Biochemist: A phenylalanine on a strand is the only aromatic residue at this site, among many polar and basic loop residues. The target is a type II toxin-antitoxin system PemK/MazF family toxin from an unclassified Methanohalophilus, and the binder is an antibody Fv.

Target: MRRDVILCQITSRKPADNCAVYVSDSDLSEGSLRQGSWVRVNKIFTMESSNVLKIIGNVHLYKQKEIQNKLLKLFL

Starting design: VH: EVQLVESGGGLVQPGGSLRLSCAASGFTFSDYGIHWVRQAPGKGLEWVASIYLFFGFIYYADSVKGRFTISADTSKNTAYLQMNSLRAEDTAVYYCARGVDEYSNSPFEDFLYWGQGTLVTVSS VL: DIQMTQSPSSLSASVGDRVTITCRASQSIGSDLAWYQQKPGKAPKLLIYSASSLESGVPSRFSGSRSGTDFTLTISSLQPEDFATYYCQQLDSLPLTFGQGTKVEIK

The two are predicted to dock like this:
Amino acid sequence: MRRDVILCQITSRKPADNCAVYVSDSDLSEGSLRQGSWVRVNKIFTMESSNVLKIIGNVHLYKQKEIQNKLLKLFL
Amino acid sequence: EVQLVESGGGLVQPGGSLRLSCAASGFTFSDYGIHWVRQAPGKGLEWVASIYLFFGFIYYADSVKGRFTISADTSKNTAYLQMNSLRAEDTAVYYCARGVDEYSNSPFEDFLYWGQGTLVTVSS
Amino acid sequence: DIQMTQSPSSLSASVGDRVTITCRASQSIGSDLAWYQQKPGKAPKLLIYSASSLESGVPSRFSGSRSGTDFTLTISSLQPEDFATYYCQQLDSLPLTFGQGTKVEIK
């Protein structure tokens, strides 16, 4: 069975829209970042899971909920 | 100074193989996306493949899936494009480029630094 | 796939002219568009990102704008070094696609 994952774009350039959530090193429960990045919840794409080479970390639950809430607001 | 230097181009017969290299310097190699973009003689630009080492993502254009493999060796700060089952329509100058975004997970970024290109000619 | 249609395919202009190049996306891409300049035998050079943002070190005579799915690159006063081919690129979805190019020639 082919499995796809749903992803949001991550960028170091602050987007002009208000559809992004800032993530810094302190927001990670695992892994590290040298500088913060923006998770664009309005830039969603899919890919086959076999093309994902590794997982480098996780965000803390509070940040996961922030991202999820921002994403949900796009649909409500 | 950010630099990208492509090598490995040349003349190859249809069905043959070549391995292109993109030697990078002047930045933390594993933090940025490396992209291959090609340009057939007298034609426009075509995106080919991307690799994101920090997050571990790879992307291919449909025209090269199954024939081309993008990879990298972080100890050498070098990305590679292994091209198999080459066809005449693969004839092009192949550029490597570094994306603008540190910590990007996707090729949806601008290509800020480019190498000078290496010519691949596929001909009998 | 998102098609990017540039117009014109070529133009002739004199130094000092105002030049306008248009790129149309076949569907909405937001402002996820870049403009590149390419001179013969050279790699492309990024000019404009996010449709209207000027890349560092690019002369201020270059500007970009968006109206819906139509994007415009403007050179306010053409200089001798601006004779080149210009490409737009959409960055909204895979596969990444470029316009076919606009060649700007000296009159």

Structural biologist: All structures and effects here come from computation, with no experiment behind them. H: and L: mark the antibody's heavy and light chains, each numbered sequentially, and unprefixed residues are the target's. The starting design has no reliable docking position.

Biochemist: What happens to binding when it carries H:S106E in CDR-H3 and L:Y49I in the framework?

Structural biologist: Binding probably deteriorates. One swap adds an acid and the other removes a ring, but neither design docks convincingly, so no contacts explain the decline.

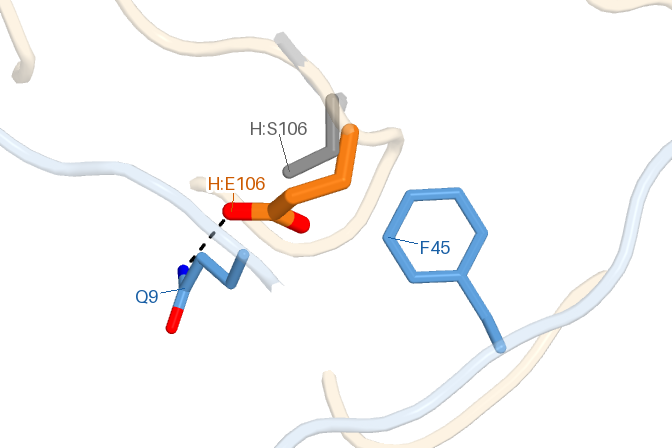
H:S106E near target Gln9 and Phe45, with the old side chain gray, the new one orange and target residues blue. Here and below, any dashes link polar atoms that lie close in one sampled model; only those that persist from model to model count as bonds in the text.

Biochemist: If I introduce H:F55W and H:Y59I, both in CDR-H2, does binding go down?

Structural biologist: No, it is predicted to hold about steady. Enlarging one aromatic and making the other aliphatic leaves the placement uncertain. The starting design remains the current lead.

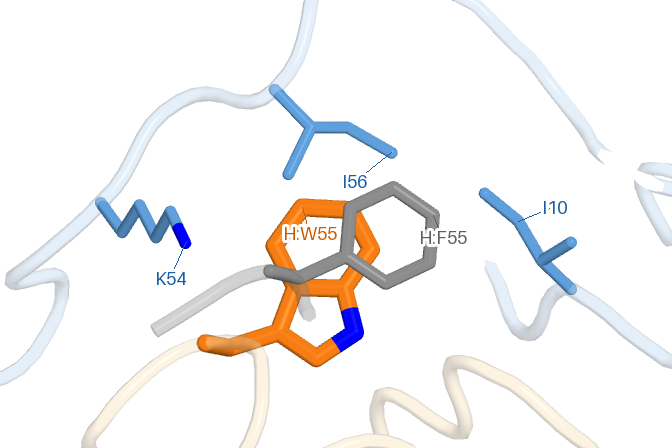
H:F55W with target Ile10, Lys54 and Ile56.

Biochemist: Should H:F57W in CDR-H2 with L:S31V in CDR-L1 be considered a downgrade?

Structural biologist: No, a predicted upgrade, and it becomes the current lead. A credible pose appears. H:Trp57 rests against Met47 and hydrogen-bonds to the backbone of Asn51, while L:Val31 touches Asp17. Tryptophan offers a ring NH that phenylalanine lacks, which may help fix the loop, though the swaps share the credit.

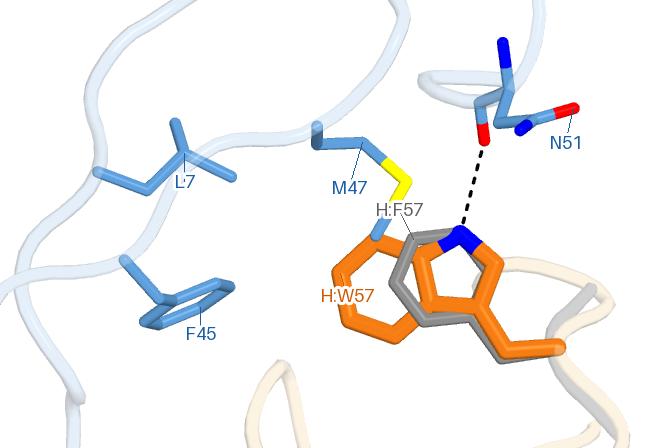
H:F57W, with the designs superposed, beside target Leu7, Phe45, Met47 and Asn51.

Biochemist: How does L:D32G in CDR-L1 with L:S53D in CDR-L2 look for binding?

Structural biologist: Very poor; predicted binding falls sharply, and the pose is no longer dependable. L:Asp32 forms salt bridges with Arg40 and Lys43, which glycine cannot do, whereas L:Ser53 only grazes Ala16. I suspect the missing carboxylate, although this step doesn't isolate it.

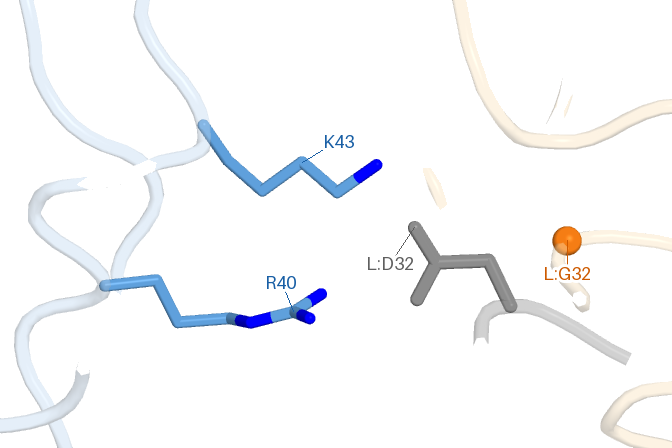
L:D32G with target Arg40 and Lys43.

Biochemist: What happens with H:E102R and H:F108Q, both in CDR-H3?

Structural biologist: Binding probably improves, and both join the current lead. Their backbone hydrogen bonds persist, to Ser12 and Gln9 respectively. H:Arg102 also lies along Arg34 and Gln35, so the added packing may outweigh having like charges close together. Nearby, H:Tyr103 gains contact with Leu33 and a bond to the Arg34 backbone, and H:Asn105 shifts its packing from Ile10 to Phe45.

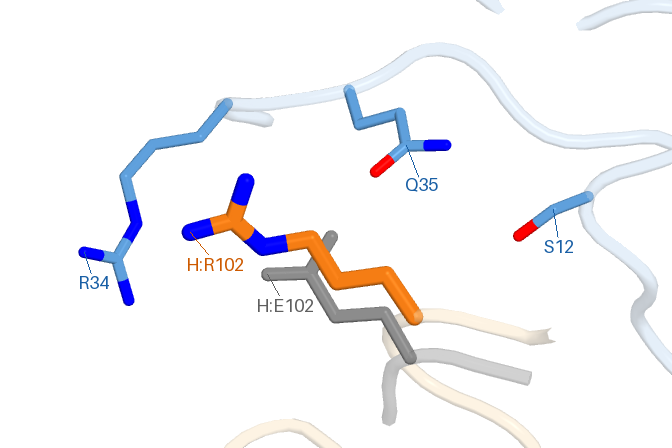
H:E102R with target Ser12, Arg34 and Gln35.

Biochemist: So if I introduce H:Y103R in CDR-H3 along with L:D32G, does binding go down?

Structural biologist: Yes, it is predicted to drop steeply, leaving no trustworthy pose. H:Tyr103 sits against Leu33 and Ile56 and bonds to the Arg34 backbone, and a charged arginine seems ill suited to those greasy neighbours. The L:Asp32 salt bridges to Arg40 and Lys43 are also removed, so either swap could be responsible.

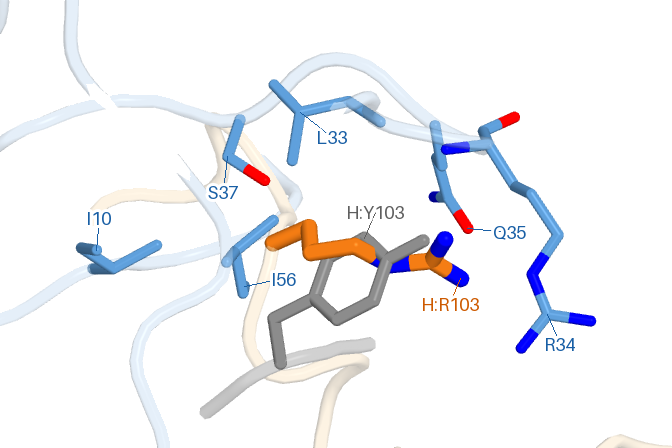
H:Y103R, with the designs superposed, among target Leu33, Arg34 and Ile56.

Biochemist: Is H:D31P in CDR-H1 with H:Y103M a downgrade from the current lead?

Structural biologist: Yes, a downgrade in the model. Proline gives up the salt bridge from H:Asp31 to Arg34. Methionine still reaches Ile56 but loses Leu33 and the Arg34 backbone bond, suggesting that hydrophobicity alone doesn't replace tyrosine. H:Arg102 also lets go of Ser12 and Gln35, although H:Asp101 picks up a bond to Ser12.

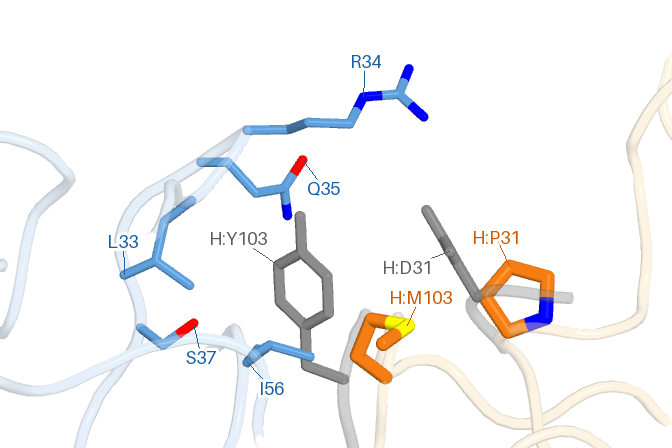
H:Y103M and H:D31P with target Leu33, Arg34, Gln35 and Ile56.

Biochemist: How does L:Y49E with L:S53Y look?

Structural biologist: Very poor; modelled binding deteriorates greatly and the docking becomes uncertain. L:Tyr49 lies against Arg13, and an aromatic face is a good partner for arginine. L:Ser53 makes no lasting contact, but a bulky replacement might crowd the interface. I can't separate those possibilities here.

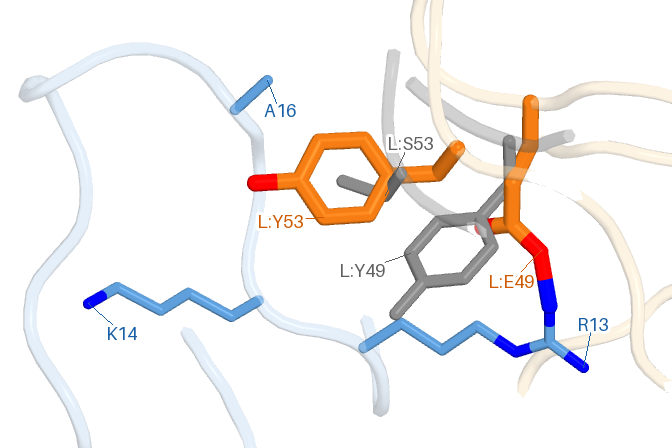
L:Y49E and L:S53Y with target Arg13, Lys14 and Ala16.

Biochemist: What happens when the binder carries H:W57F and H:R102Y?

Structural biologist: Binding probably weakens. H:Phe57 touches Leu7, Met47 and Val52 but cannot bond to the Asn51 backbone. H:Tyr102 keeps the Ser12 and Gln35 contacts and replaces the like-charge pairing with a hydrogen bond to Arg34, which looks favorable. However, H:Tyr103 loses Ile56 and H:Asn105 loses Phe45, while H:Phe54 and H:Phe55 rearrange. The new contacts apparently don't make up for the lost ones.

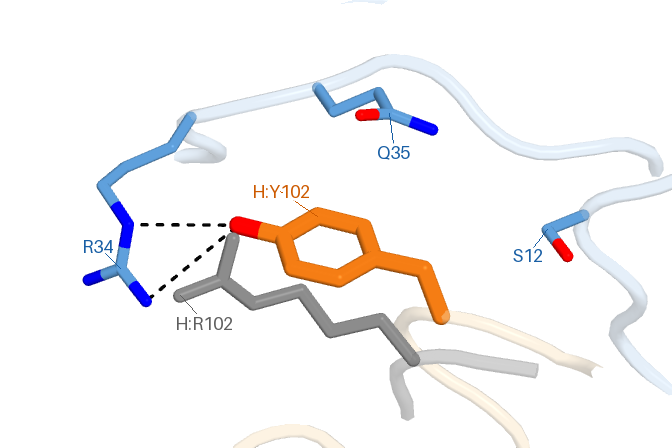
H:R102Y with target Ser12, Arg34 and Gln35.

Biochemist: If I introduce H:Y52L in CDR-H2 and H:S106R, does binding go down?

Structural biologist: No, the prediction goes up substantially, and this becomes the current lead. Where H:Ser106 merely brushes Gln9, arginine stretches across Gln9 and Phe45. Its long, flat-tipped side chain plausibly suits that amide and aromatic surface. H:Phe54 also gains a backbone bond to Lys54. Neither tyrosine nor leucine at H:52 makes steady target contact, but that swap could contribute by reshaping its loop.

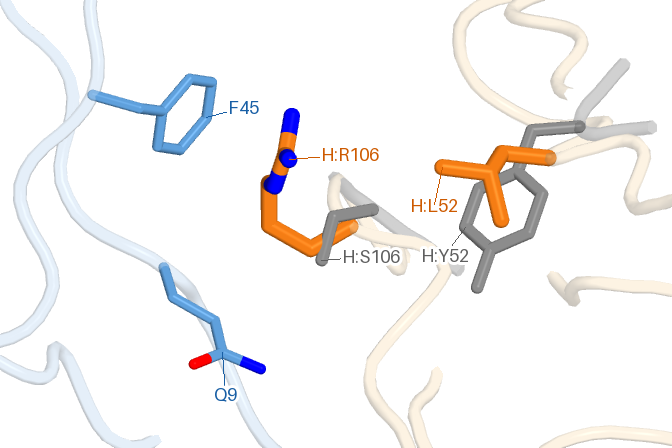
H:S106R and H:Y52L with target Gln9 and Phe45.

Biochemist: Should H:F54E in CDR-H2 with L:V31L count as a downgrade?

Structural biologist: Yes, a computed downgrade. H:Glu54 still touches Lys54 and Ile56, and trades the backbone bond to Lys54 for a salt bridge. An exposed charge pair may be worth less than a ring covering that surface. L:Leu31 meets Ala16 and Asp17 just as valine does. Among other shifts, H:Phe55 moves from Lys54 to Ile56, and L:Ser50 loses its bond to the Ala16 backbone.

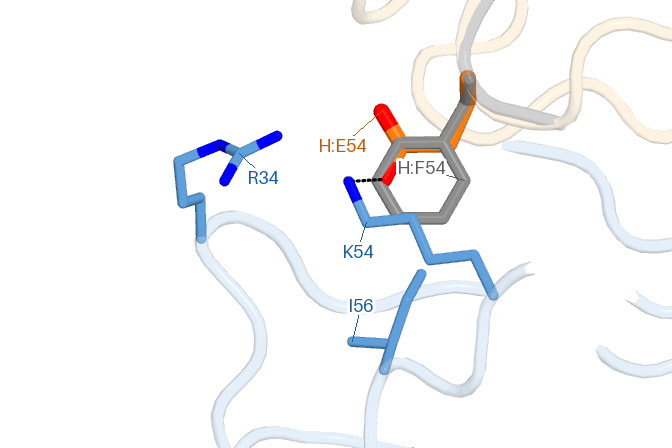
H:F54E with target Arg34, Lys54 and Ile56.

Biochemist: How does H:W57L with L:Y49E look for binding?

Structural biologist: Poor; binding is expected to deteriorate. Leucine keeps Met47 but loses both the packing and the backbone bond at Asn51, and H:Asp101 loses its bond to Thr11. L:Glu49 stays against Arg13 and adds a salt bridge, so glutamate there can be compatible with docking. Both replacements for H:Trp57 forfeit the Asn51 bond and accompany a decline, which suggests that bond matters.

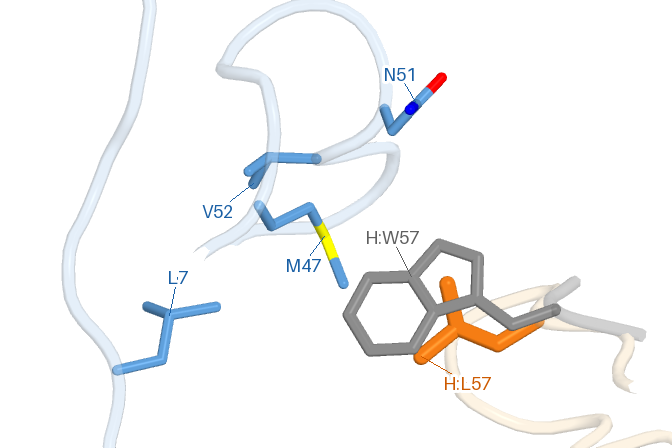
H:W57L with target Leu7, Met47, Asn51 and Val52.

Biochemist: What happens with H:F55I plus H:D101I in CDR-H3?

Structural biologist: Binding probably deteriorates a great deal, and no convincing pose survives. H:Asp101 nestles against Thr11, hydrogen-bonding to it and to the Ser12 backbone. An isoleucine side chain can make neither bond and might leave those polar groups without partners. The H:Phe55 ring that lies on Lys54 goes too.

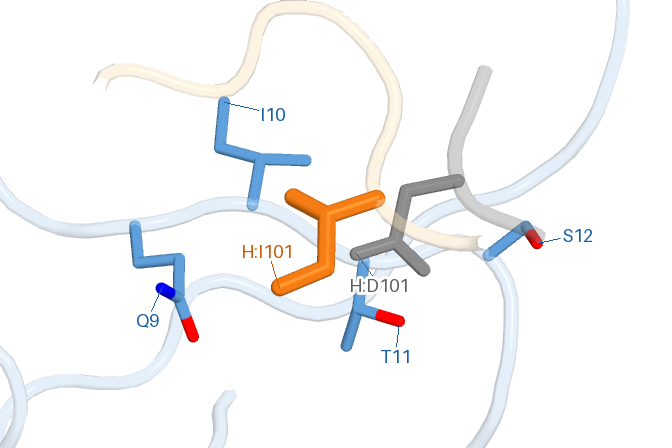
H:D101I with target Gln9, Ile10, Thr11 and Ser12.

Biochemist: So if I introduce H:Y32L in CDR-H1 and H:F54Y, does binding go down?

Structural biologist: No, it holds roughly steady in the model, and the current lead stays. H:Tyr32 only skims Gln35, so leucine has little to lose. H:Tyr54 keeps a ring against Lys54 and Ile56. The backbone bond to Lys54 and the H:Asp101 bond to Thr11 both disappear, so neither seems indispensable.

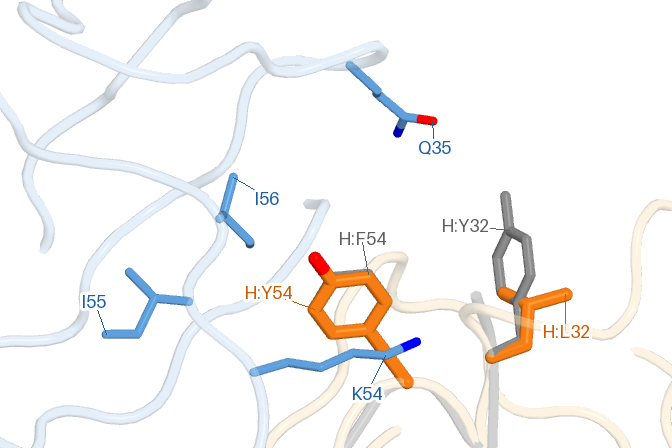
H:F54Y and H:Y32L with target Gln35, Lys54 and Ile56.

Biochemist: Is H:Y32T with H:D101L a downgrade?

Structural biologist: Yes, a large predicted downgrade, with no reliable placement. Since H:Tyr32 has so little contact and tolerates leucine, suspicion falls on losing H:Asp101. Again a hydrophobic side chain replaces the polar partner of Thr11 and Ser12, though again it comes with another swap.

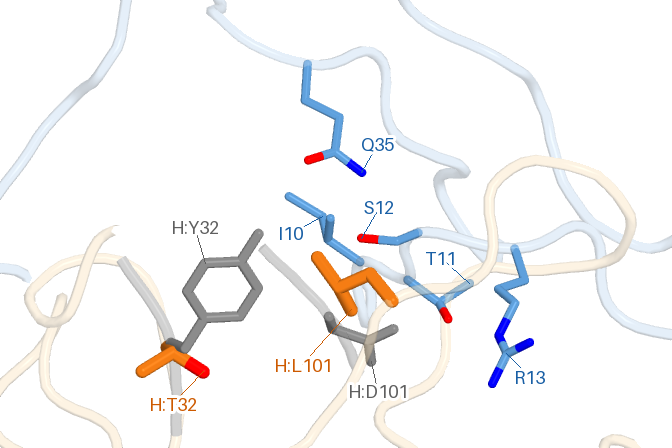
H:D101L and H:Y32T, with the designs superposed, beside target Thr11, Ser12 and Gln35.

Biochemist: How does H:R102N with H:N105I, both in CDR-H3, look?

Structural biologist: Very poor; computed binding drops a long way. H:Asn105 bonds to the backbone of Cys8 and Ile10 and rests on Gln9 and Phe45, but isoleucine retains only Phe45. H:Asn102 bonds to Gln35 while losing Ser12 and Arg34. H:Val100 picks up Ser12, yet H:Tyr103 releases Leu33 and Arg34, and H:Trp57 loses its Asn51 bond. The amide at H:105 may help hold the whole loop in register.

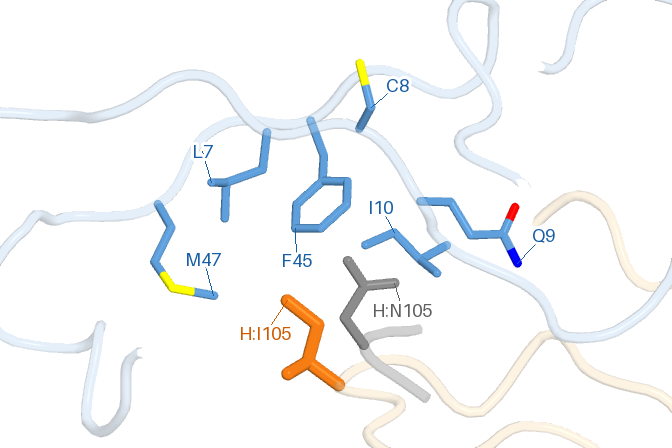
H:N105I with target Cys8, Gln9, Ile10 and Phe45.

Biochemist: Which design comes out best overall?

Structural biologist: The one carrying H:Y52L, H:F57W, H:E102R, H:S106R, H:F108Q and L:S31V. It has a confident modelled interface and is predicted to bind far better than the start.

Its sequence: VH: EVQLVESGGGLVQPGGSLRLSCAASGFTFSDYGIHWVRQAPGKGLEWVASILLFFGWIYYADSVKGRFTISADTSKNTAYLQMNSLRAEDTAVYYCARGVDRYSNRPQEDFLYWGQGTLVTVSS VL: DIQMTQSPSSLSASVGDRVTITCRASQSIGVDLAWYQQKPGKAPKLLIYSASSLESGVPSRFSGSRSGTDFTLTISSLQPEDFATYYCQQLDSLPLTFGQGTKVEIK

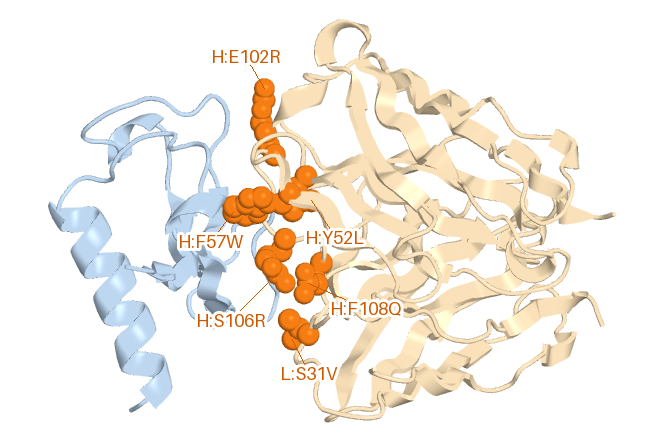
The final complex, with the target pale blue, the binder pale orange and side chains that differ from the start as orange spheres.

Biochemist: What does this target want from a binder?

Structural biologist: The predictions favor a CDR-H3 that hydrogen-bonds along the target from Cys8 to Ser12, using short polar side chains at H:Asp101 and H:Asn105 and the backbone of H:Arg102 and H:Gln108. Around that they favor large side chains: H:Arg106 over Gln9 and Phe45, H:Arg102 along Arg34 and Gln35, and H:Tyr103 against Leu33 and Ile56. In CDR-H2, they favor H:Trp57 for Met47 and the Asn51 backbone, and rings at H:54 and H:55 beside Lys54.

The light chain meets the basic residues, with L:Asp32 pairing with Arg40 and Lys43, L:Asp92 with Lys43, and L:Tyr49 and L:Glu55 holding Arg13. L:Val31 covers Ala16 and Asp17.

The models argue against hydrophobic replacements at H:101 or H:105, removing the acid at L:32, and trading interface rings for charges, even where a salt bridge results. Because every step pairs its swaps, these preferences for individual positions remain inferences.